# Fitting a nanobody to peptide deformylase

How can a binder cover greasy side chains without stranding the charges and backbone groups around them? This site on bacterial peptide deformylase poses that problem: its leucines and isoleucines lie among lysines, acidic residues and glycine-containing loops.

Target sequence: MPEEKILKIETGAENPILRKKCENIRKITPGIKKLIREMVKISLKKGIGLAANQIGKSLRLFVVTLPIGKEYYINTFINPEIIKTAREQIIDKEGCLSLPNFTAGIKRFNDLTLKYLDENERDKNLEASGLLARVIQHEMDHLNGILICDKQI

Starting nanobody: QVQLQESGGGLVQAGGSLRLSCAASGRTFSAANFGWYRQAPGKEREFVATIRFKGITDYADSVKGRFTISRDNAKNTVYLQMNSLKPEDTAVYYCAAVTAIGEENLTDEDAYGYWGQGTQVTVSS

Co-folded model of the target and the binder:
Amino acid sequence: MPEEKILKIETGAENPILRKKCENIRKITPGIKKLIREMVKISLKKGIGLAANQIGKSLRLFVVTLPIGKEYYINTFINPEIIKTAREQIIDKEGCLSLPNFTAGIKRFNDLTLKYLDENERDKNLEASGLLARVIQHEMDHLNGILICDKQI
Amino acid sequence: QVQLQESGGGLVQAGGSLRLSCAASGRTFSAANFGWYRQAPGKEREFVATIRFKGITDYADSVKGRFTISRDNAKNTVYLQMNSLKPEDTAVYYCAAVTAIGEENLTDEDAYGYWGQGTQVTVSS
């Protein structure tokens, strides 16, 4: 049954699904909203962010599920575009659900401004810094077929 | 960015207990995985215990059943409760951290990006 089907994380640096540039979402259908709920569930269980191509869907969509104290920052980013970055870059260790047991130092911008659609098709701008900015850049790379092994220092 | 400071080390007799604390600074505590490692004189640093951001724990076989790792996200602190201490537990104990982006192997010290300065634990016979 579809709801009993286990969505698998796509893995491997040579996996073509992970290397393909993802496509914009033209309409936010009930199927897309179901996908978003599934992605949030997976991300809450396994990490702090997830891109749609990591579960086999070549769509420009990612979610963030960032724990802050006892709460979670949970947000969905459809057709995201980084429109501004600050000059400061920070090196920090990153892993990836699609590269099991791999960790590397990755240089990211500490601040960015992101343009995106929410799940109700509303245009949004987000100014992000620190860990949120790092997660956003990590997930944006997935949508462009870029993995942390490409950026290892 | 995380700074880690261990405390709670000291001298204790065999069979005794100590509780180590690792105070973390920075907004990323709740989204970080932590580990405790130890290094005895003349030996390589070895894995002791880990705790993931969701609270899942793992332990080295040599401490399982005697040591307990825990975390308090409200206090930005990770603890290592050490019971039934033995002379072979004598070491400098280090706290380590990495942000929870992905599925890191937390028993591999190379997975961690942040390390404390260490706290000495000495167990006398």

Every structure and outcome here reflects how a predictive model sees the interface, and none comes from an experiment. Each round compares a change with the parent, the best design so far. Numbering is sequential along each chain, with no antibody scheme applied.

## Round 1: V98T

What happens when a CDR3 valine trades a methyl for a hydroxyl?

The variant is predicted to bind far worse. V98 only grazes target K93, yet threonine leaves no reliable pose. Since the shapes are similar, the loop may depend on valine's hydrophobicity.

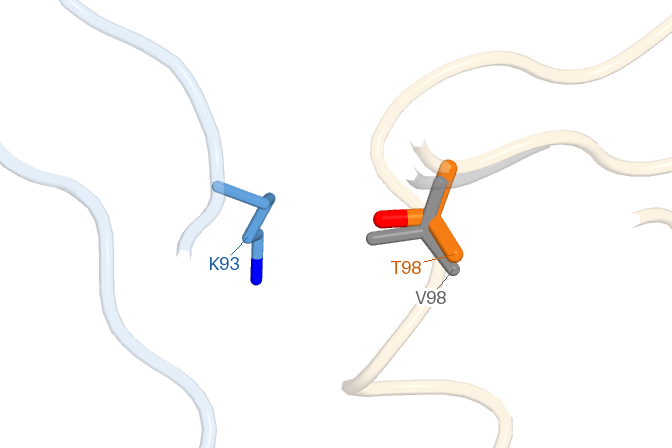
V98T beside target K93, with the old side chain gray, the new one orange and the target blue. Only one of the repeated predictions is pictured each time, with dashes for its possible hydrogen bonds; the text goes by what most predictions agree on, which may be fewer bonds.

## Round 2: K54R

Can arginine stand in for lysine in CDR2?

It is expected to reduce affinity. K54 lies against target L44 and K45 and hydrogen-bonds to the L44 backbone. Arginine keeps the charge but docks uncertainly, suggesting that its broader tip fits poorly.

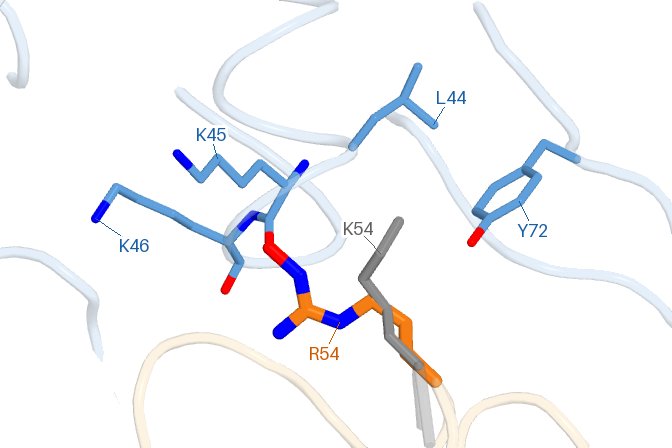
K54R with target L44, K45, K46 and Y72.

## Round 3: Y112H

How does a smaller, more polar ring fare in CDR3?

It brings a large predicted loss, and the pose becomes uncertain. Y112's faint contact with target K93 does not explain this; the tyrosine may support its own loop.

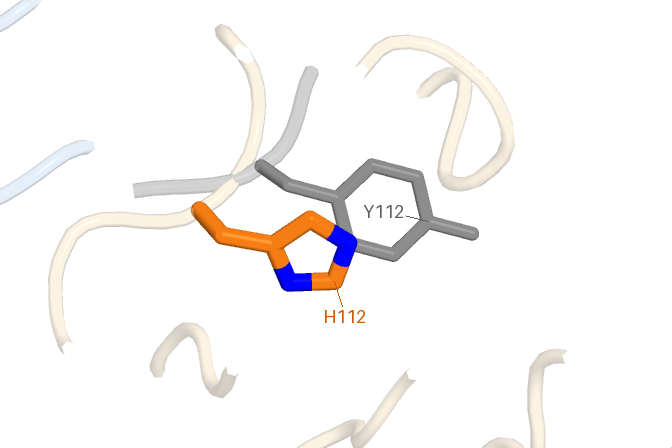
Y112H, with no target residue near enough to draw.

## Round 4: D110Y

What if a CDR3 acid becomes aromatic?

By the model, this variant is less likely to bind. D110 hydrogen-bonds to target K93 through its own backbone, which tyrosine could also do. The unsettled pose suggests that aspartate helps position that backbone.

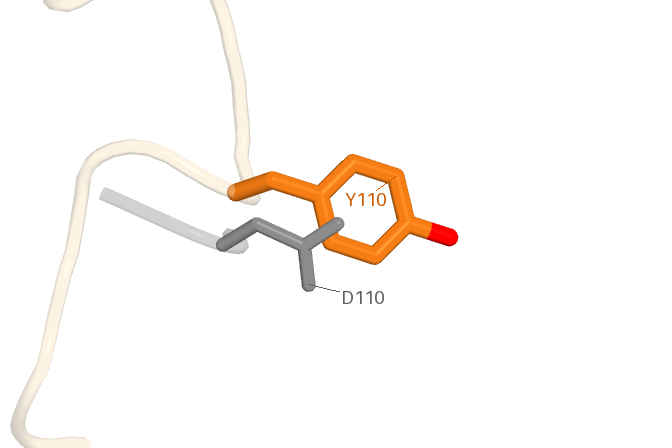
D110Y, with no target residue within drawing range.

## Round 5: A111P

What does stiffening CDR3 with proline do?

It is predicted to destabilize the complex. A111 brushes target K93 and T103, whereas the variant has no dependable placement. Proline may restrict the backbone to an unsuitable shape.

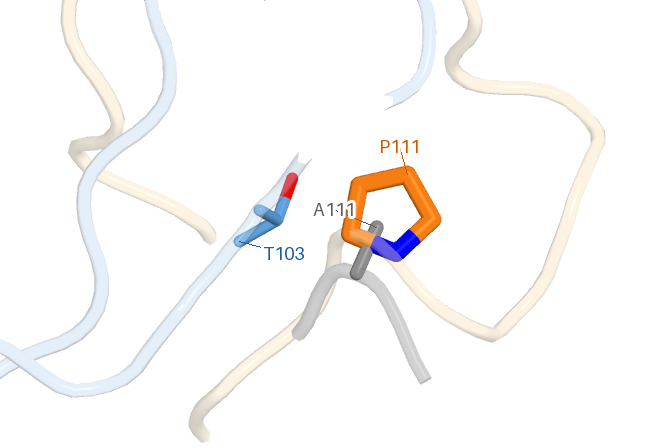
A111P beside target T103.

## Round 6: E104R

Does reversing a CDR3 charge matter?

Predicted binding is about the same, so the parent stays. E104 rests on target G95, while arginine meets E94, and binder I101 gains contact with target L131. These exchanges apparently balance out.

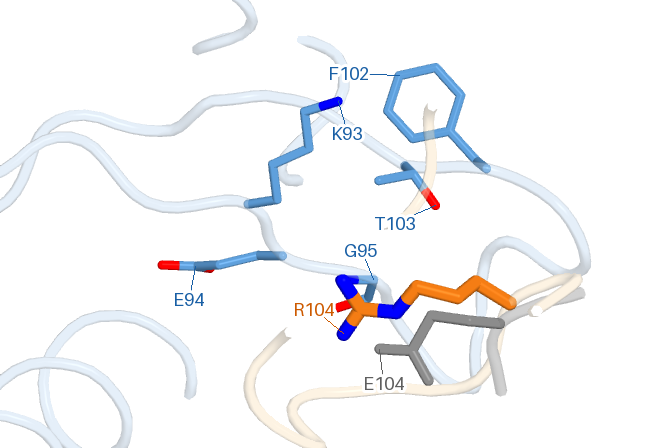
E104R with target K93, E94, G95, F102 and T103.

## Round 7: E103S

Can serine replace the neighboring CDR3 glutamate?

Affinity is expected to fall sharply. E103 shares a backbone-to-backbone hydrogen bond with target N101, and serine yields no trustworthy pose. That bond involves no side chain, so it cannot explain the result alone.

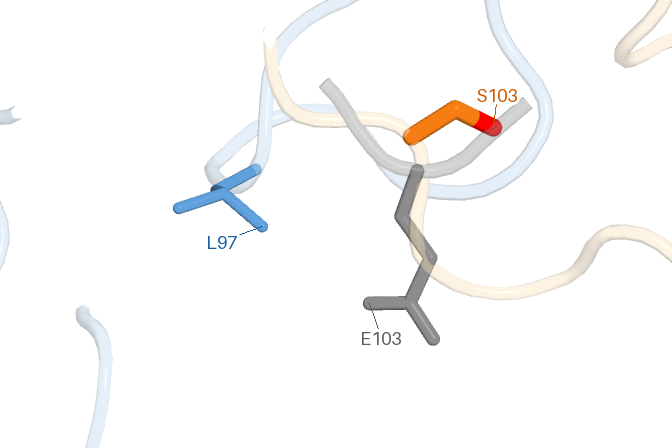
E103S beside target L97.

## Round 8: E103A

And alanine at the same position?

This is a predicted loss, though a milder one than serine's. Docking is again uncertain. Glutamate's length or charge may help present the loop to target N101.

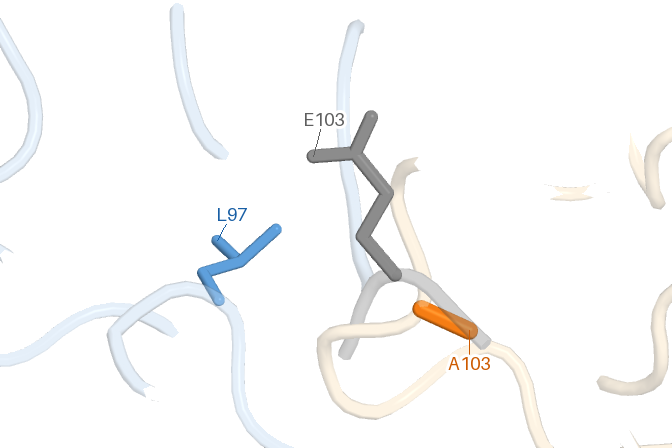
E103A beside target L97.

## Round 9: G102I

What follows from giving a CDR3 glycine a branched side chain?

The change is predicted to destabilize the complex greatly. G102 skims target K46, G95, C96 and L97. Isoleucine finds no convincing fit, perhaps because space is tight or the turn requires glycine.

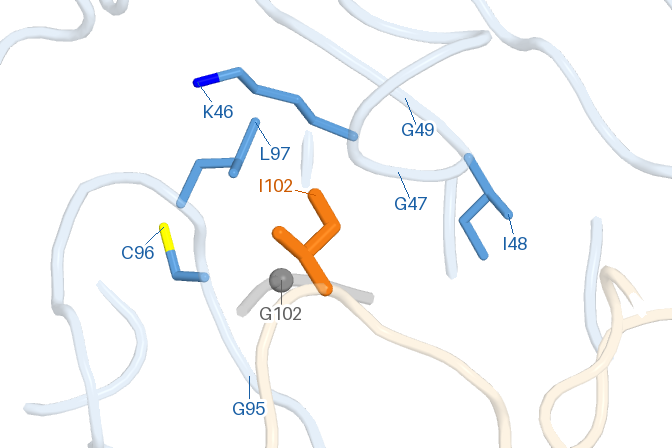
G102I among target K46 to G49 and G95 to L97.

## Round 10: F53V

Will a smaller hydrophobic residue serve in CDR2?

The valine variant is predicted to bind worse. F53 covers target G47, I48 and P67; without the ring, placement is doubtful. Valine probably cannot span that patch.

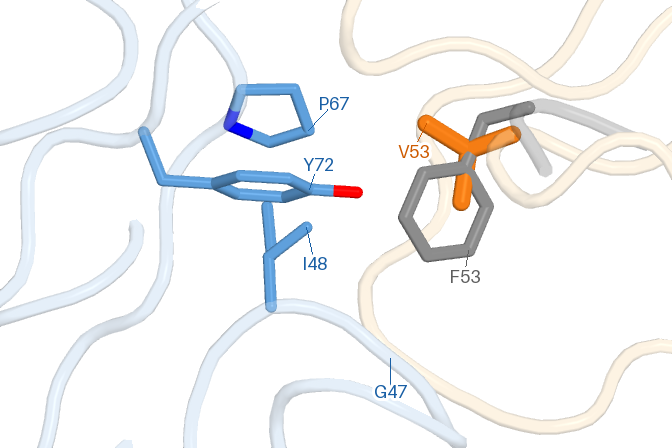
F53V with target G47, I48, P67 and Y72.

## Round 11: Y112D

How does aspartate compare with this CDR3 tyrosine?

The model makes it far less likely to bind. Y112 lightly touches target K93, but offering that lysine an acid gives no secure pose. As with histidine, losing tyrosine's large ring may unsettle the loop.

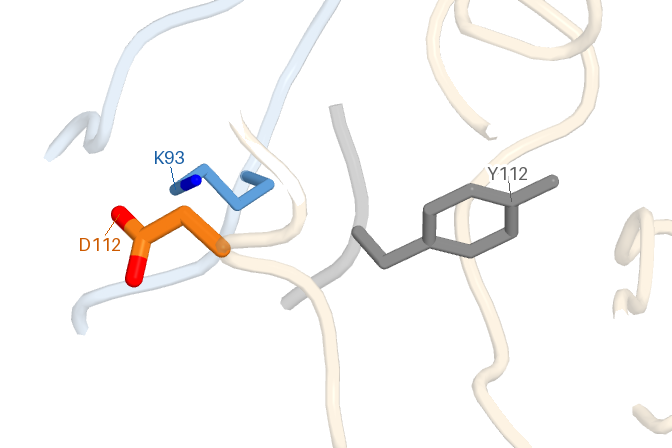
Y112D laid onto the parent's pose, beside target K93.

## Round 12: G113E

What about an acid one step along CDR3?

A large predicted loss follows. G113 sits just within reach of target K93, and glutamate leaves the arrangement unresolved. Crowding or backbone strain may outweigh any charge attraction.

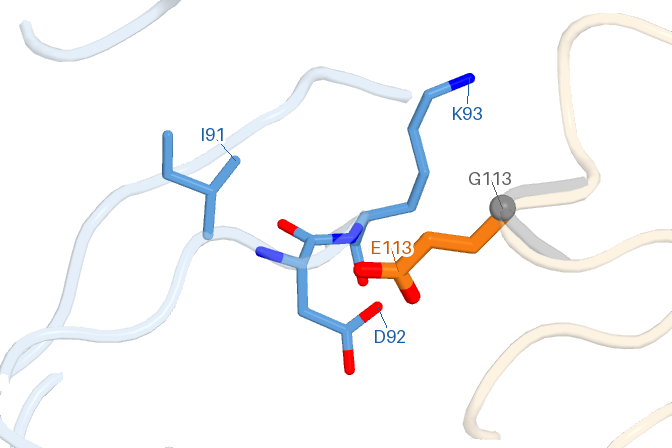
G113E laid onto the parent's pose, with target I91, D92 and K93.

## Round 13: V98A

What if the CDR3 valine shrinks but stays nonpolar?

Alanine is expected to reduce affinity, though less than threonine. Valine's marginal contact with target K93 gives way to an uncertain pose. Together, the variants suggest that both bulk and nonpolar character matter.

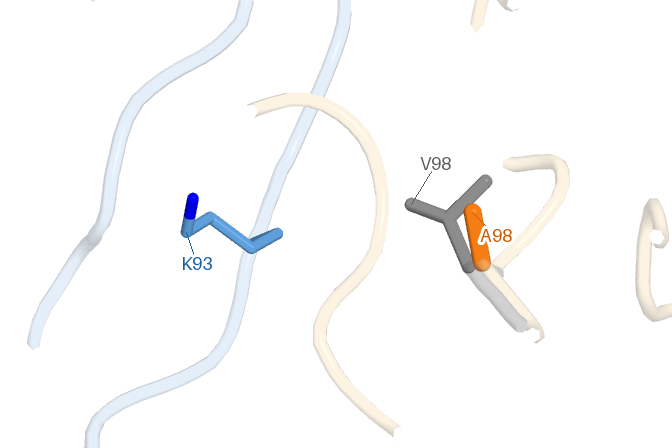
V98A beside target K93.

## Round 14: G102F

How does a flat ring fare in place of this CDR3 glycine?

The variant is predicted to bind far worse. Glycine's close pass by target K46 and G95 to L97 is replaced by no clear fit. Like isoleucine, phenylalanine may crowd or distort the turn.

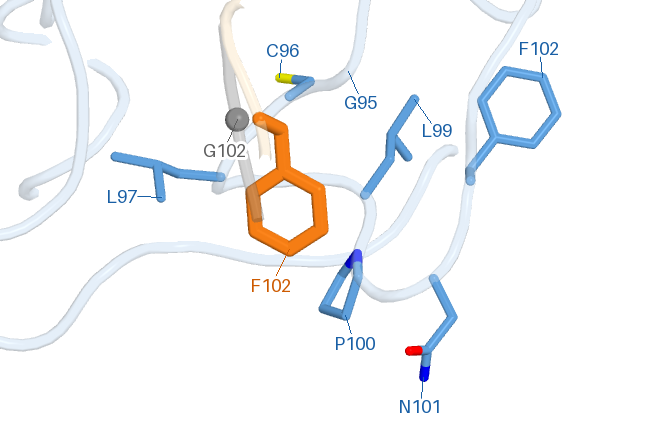
G102F with target G95 to L97 and L99 to F102.

## Round 15: K54N

What does a short, neutral amide do in CDR2?

It brings a large predicted gain, and this variant becomes the parent. Lysine's hydrogen bond to the target L44 backbone gives way to one from N54 to the K45 backbone. Binder F53 also gains contact with target K46.

Asparagine may let the loop settle closer while removing a positive charge beside the target's lysines. That reading also fits arginine, which keeps the charge and adds bulk.

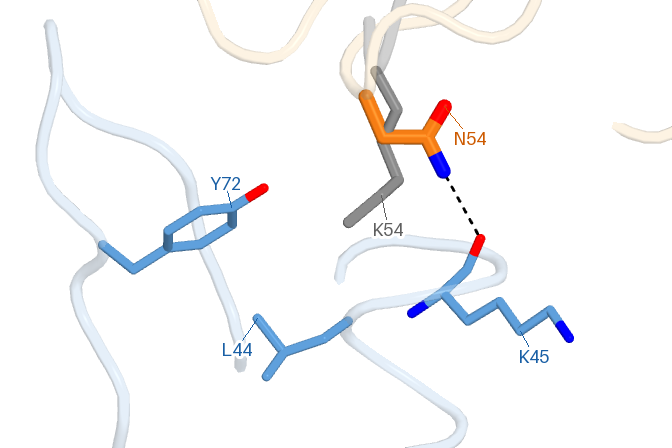
K54N with target L44, K45 and Y72.

## Round 16: G113P

With N54 in place, can proline replace a CDR3 glycine?

Proline is expected to reduce affinity greatly. G113 only grazes target K93, yet the variant cannot be placed reliably. Both this result and glutamate's suggest a need for glycine's small size or backbone freedom.

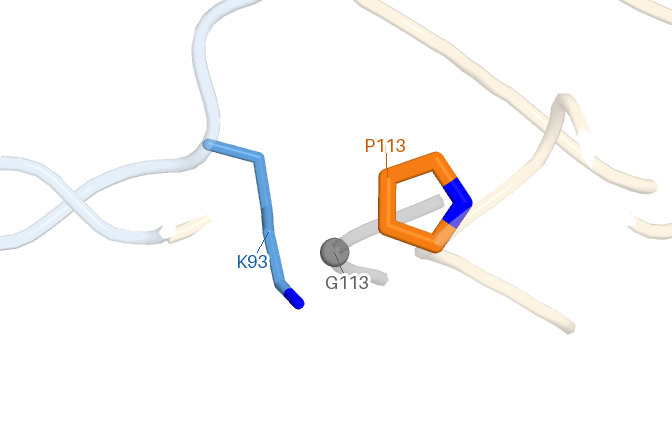
G113P beside target K93.

## Round 17: G102D

Does a short, charged side chain suit this CDR3 position?

By the model, binding becomes far less likely. In this parent G102 brushes target G95, C96 and L97; aspartate leaves docking unresolved. Branched, aromatic and acidic replacements all fare alike, pointing to a geometric limit.

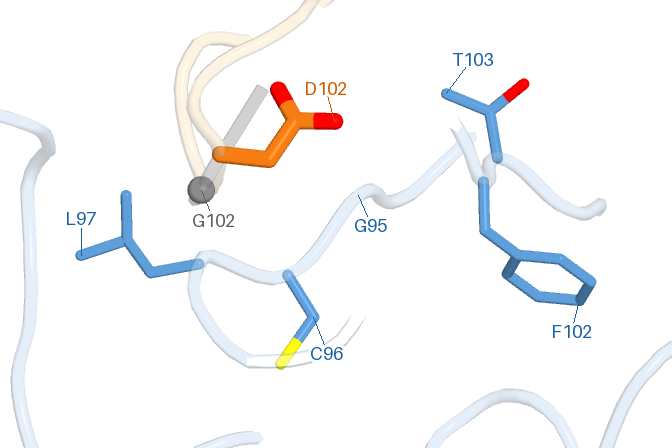
G102D with target G95, C96, L97, F102 and T103.

## Round 18: A32Y

What happens when a CDR1 alanine grows into tyrosine?

The variant is predicted to bind better, and the change is kept. A32 has no consistent target contact, whereas Y32 just reaches target D92 and L131. A ring bearing a hydroxyl plausibly suits that mixed surface, although such light contacts may not explain the whole effect.

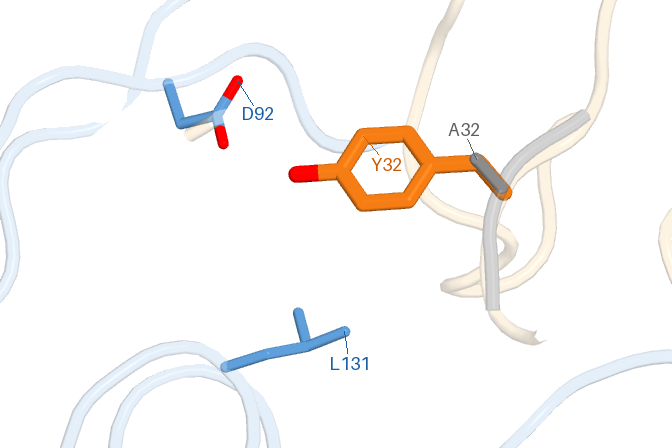
A32Y with target D92 and L131.

## A32Y+K54N

The best design of the series carries A32Y+K54N. It is predicted to bind far better than the start, with a confidently modelled interface.

Final sequence: QVQLQESGGGLVQAGGSLRLSCAASGRTFSAYNFGWYRQAPGKEREFVATIRFNGITDYADSVKGRFTISRDNAKNTVYLQMNSLKPEDTAVYYCAAVTAIGEENLTDEDAYGYWGQGTQVTVSS

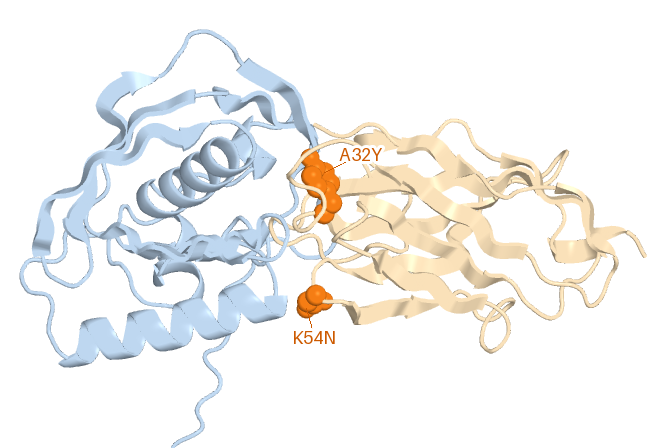
The final complex, with the target pale blue, the binder pale orange and the A32Y+K54N side chains as orange spheres.

## What does this target want from a binder?

The predictions favor hydrophobic contacts bordered by hydrogen bonds. Binder I101 nestles among target I48, E94, R134, V135 and H138. Binder T28 and T99 cover target L131, while S30 and A31 meet target P67. Hydrogen bonds join binder S30 to the target G69 backbone and binder Y114 to target D92. None of these binder positions is varied here, so their importance is inferred from contacts alone.

In CDR2, the model prefers an aromatic ring at 53, against target K46 and G47, and a short, neutral hydrogen-bonding residue at 54 over a long cation. In CDR1, it prefers tyrosine to alanine at 32.

In CDR3, the predictions favor nonpolar V98, acidic E103 and D110, small A111 and aromatic Y112. In the final design, the backbones of D110 and Y112 both hydrogen-bond to target K93. Position 104 tolerates charge reversal.

The predictions argue against replacing binder G102 or G113, placing proline at 111, or adding acids at 112 or 113 merely because a target lysine is near. A residue with little target contact may still hold the binding loop in shape.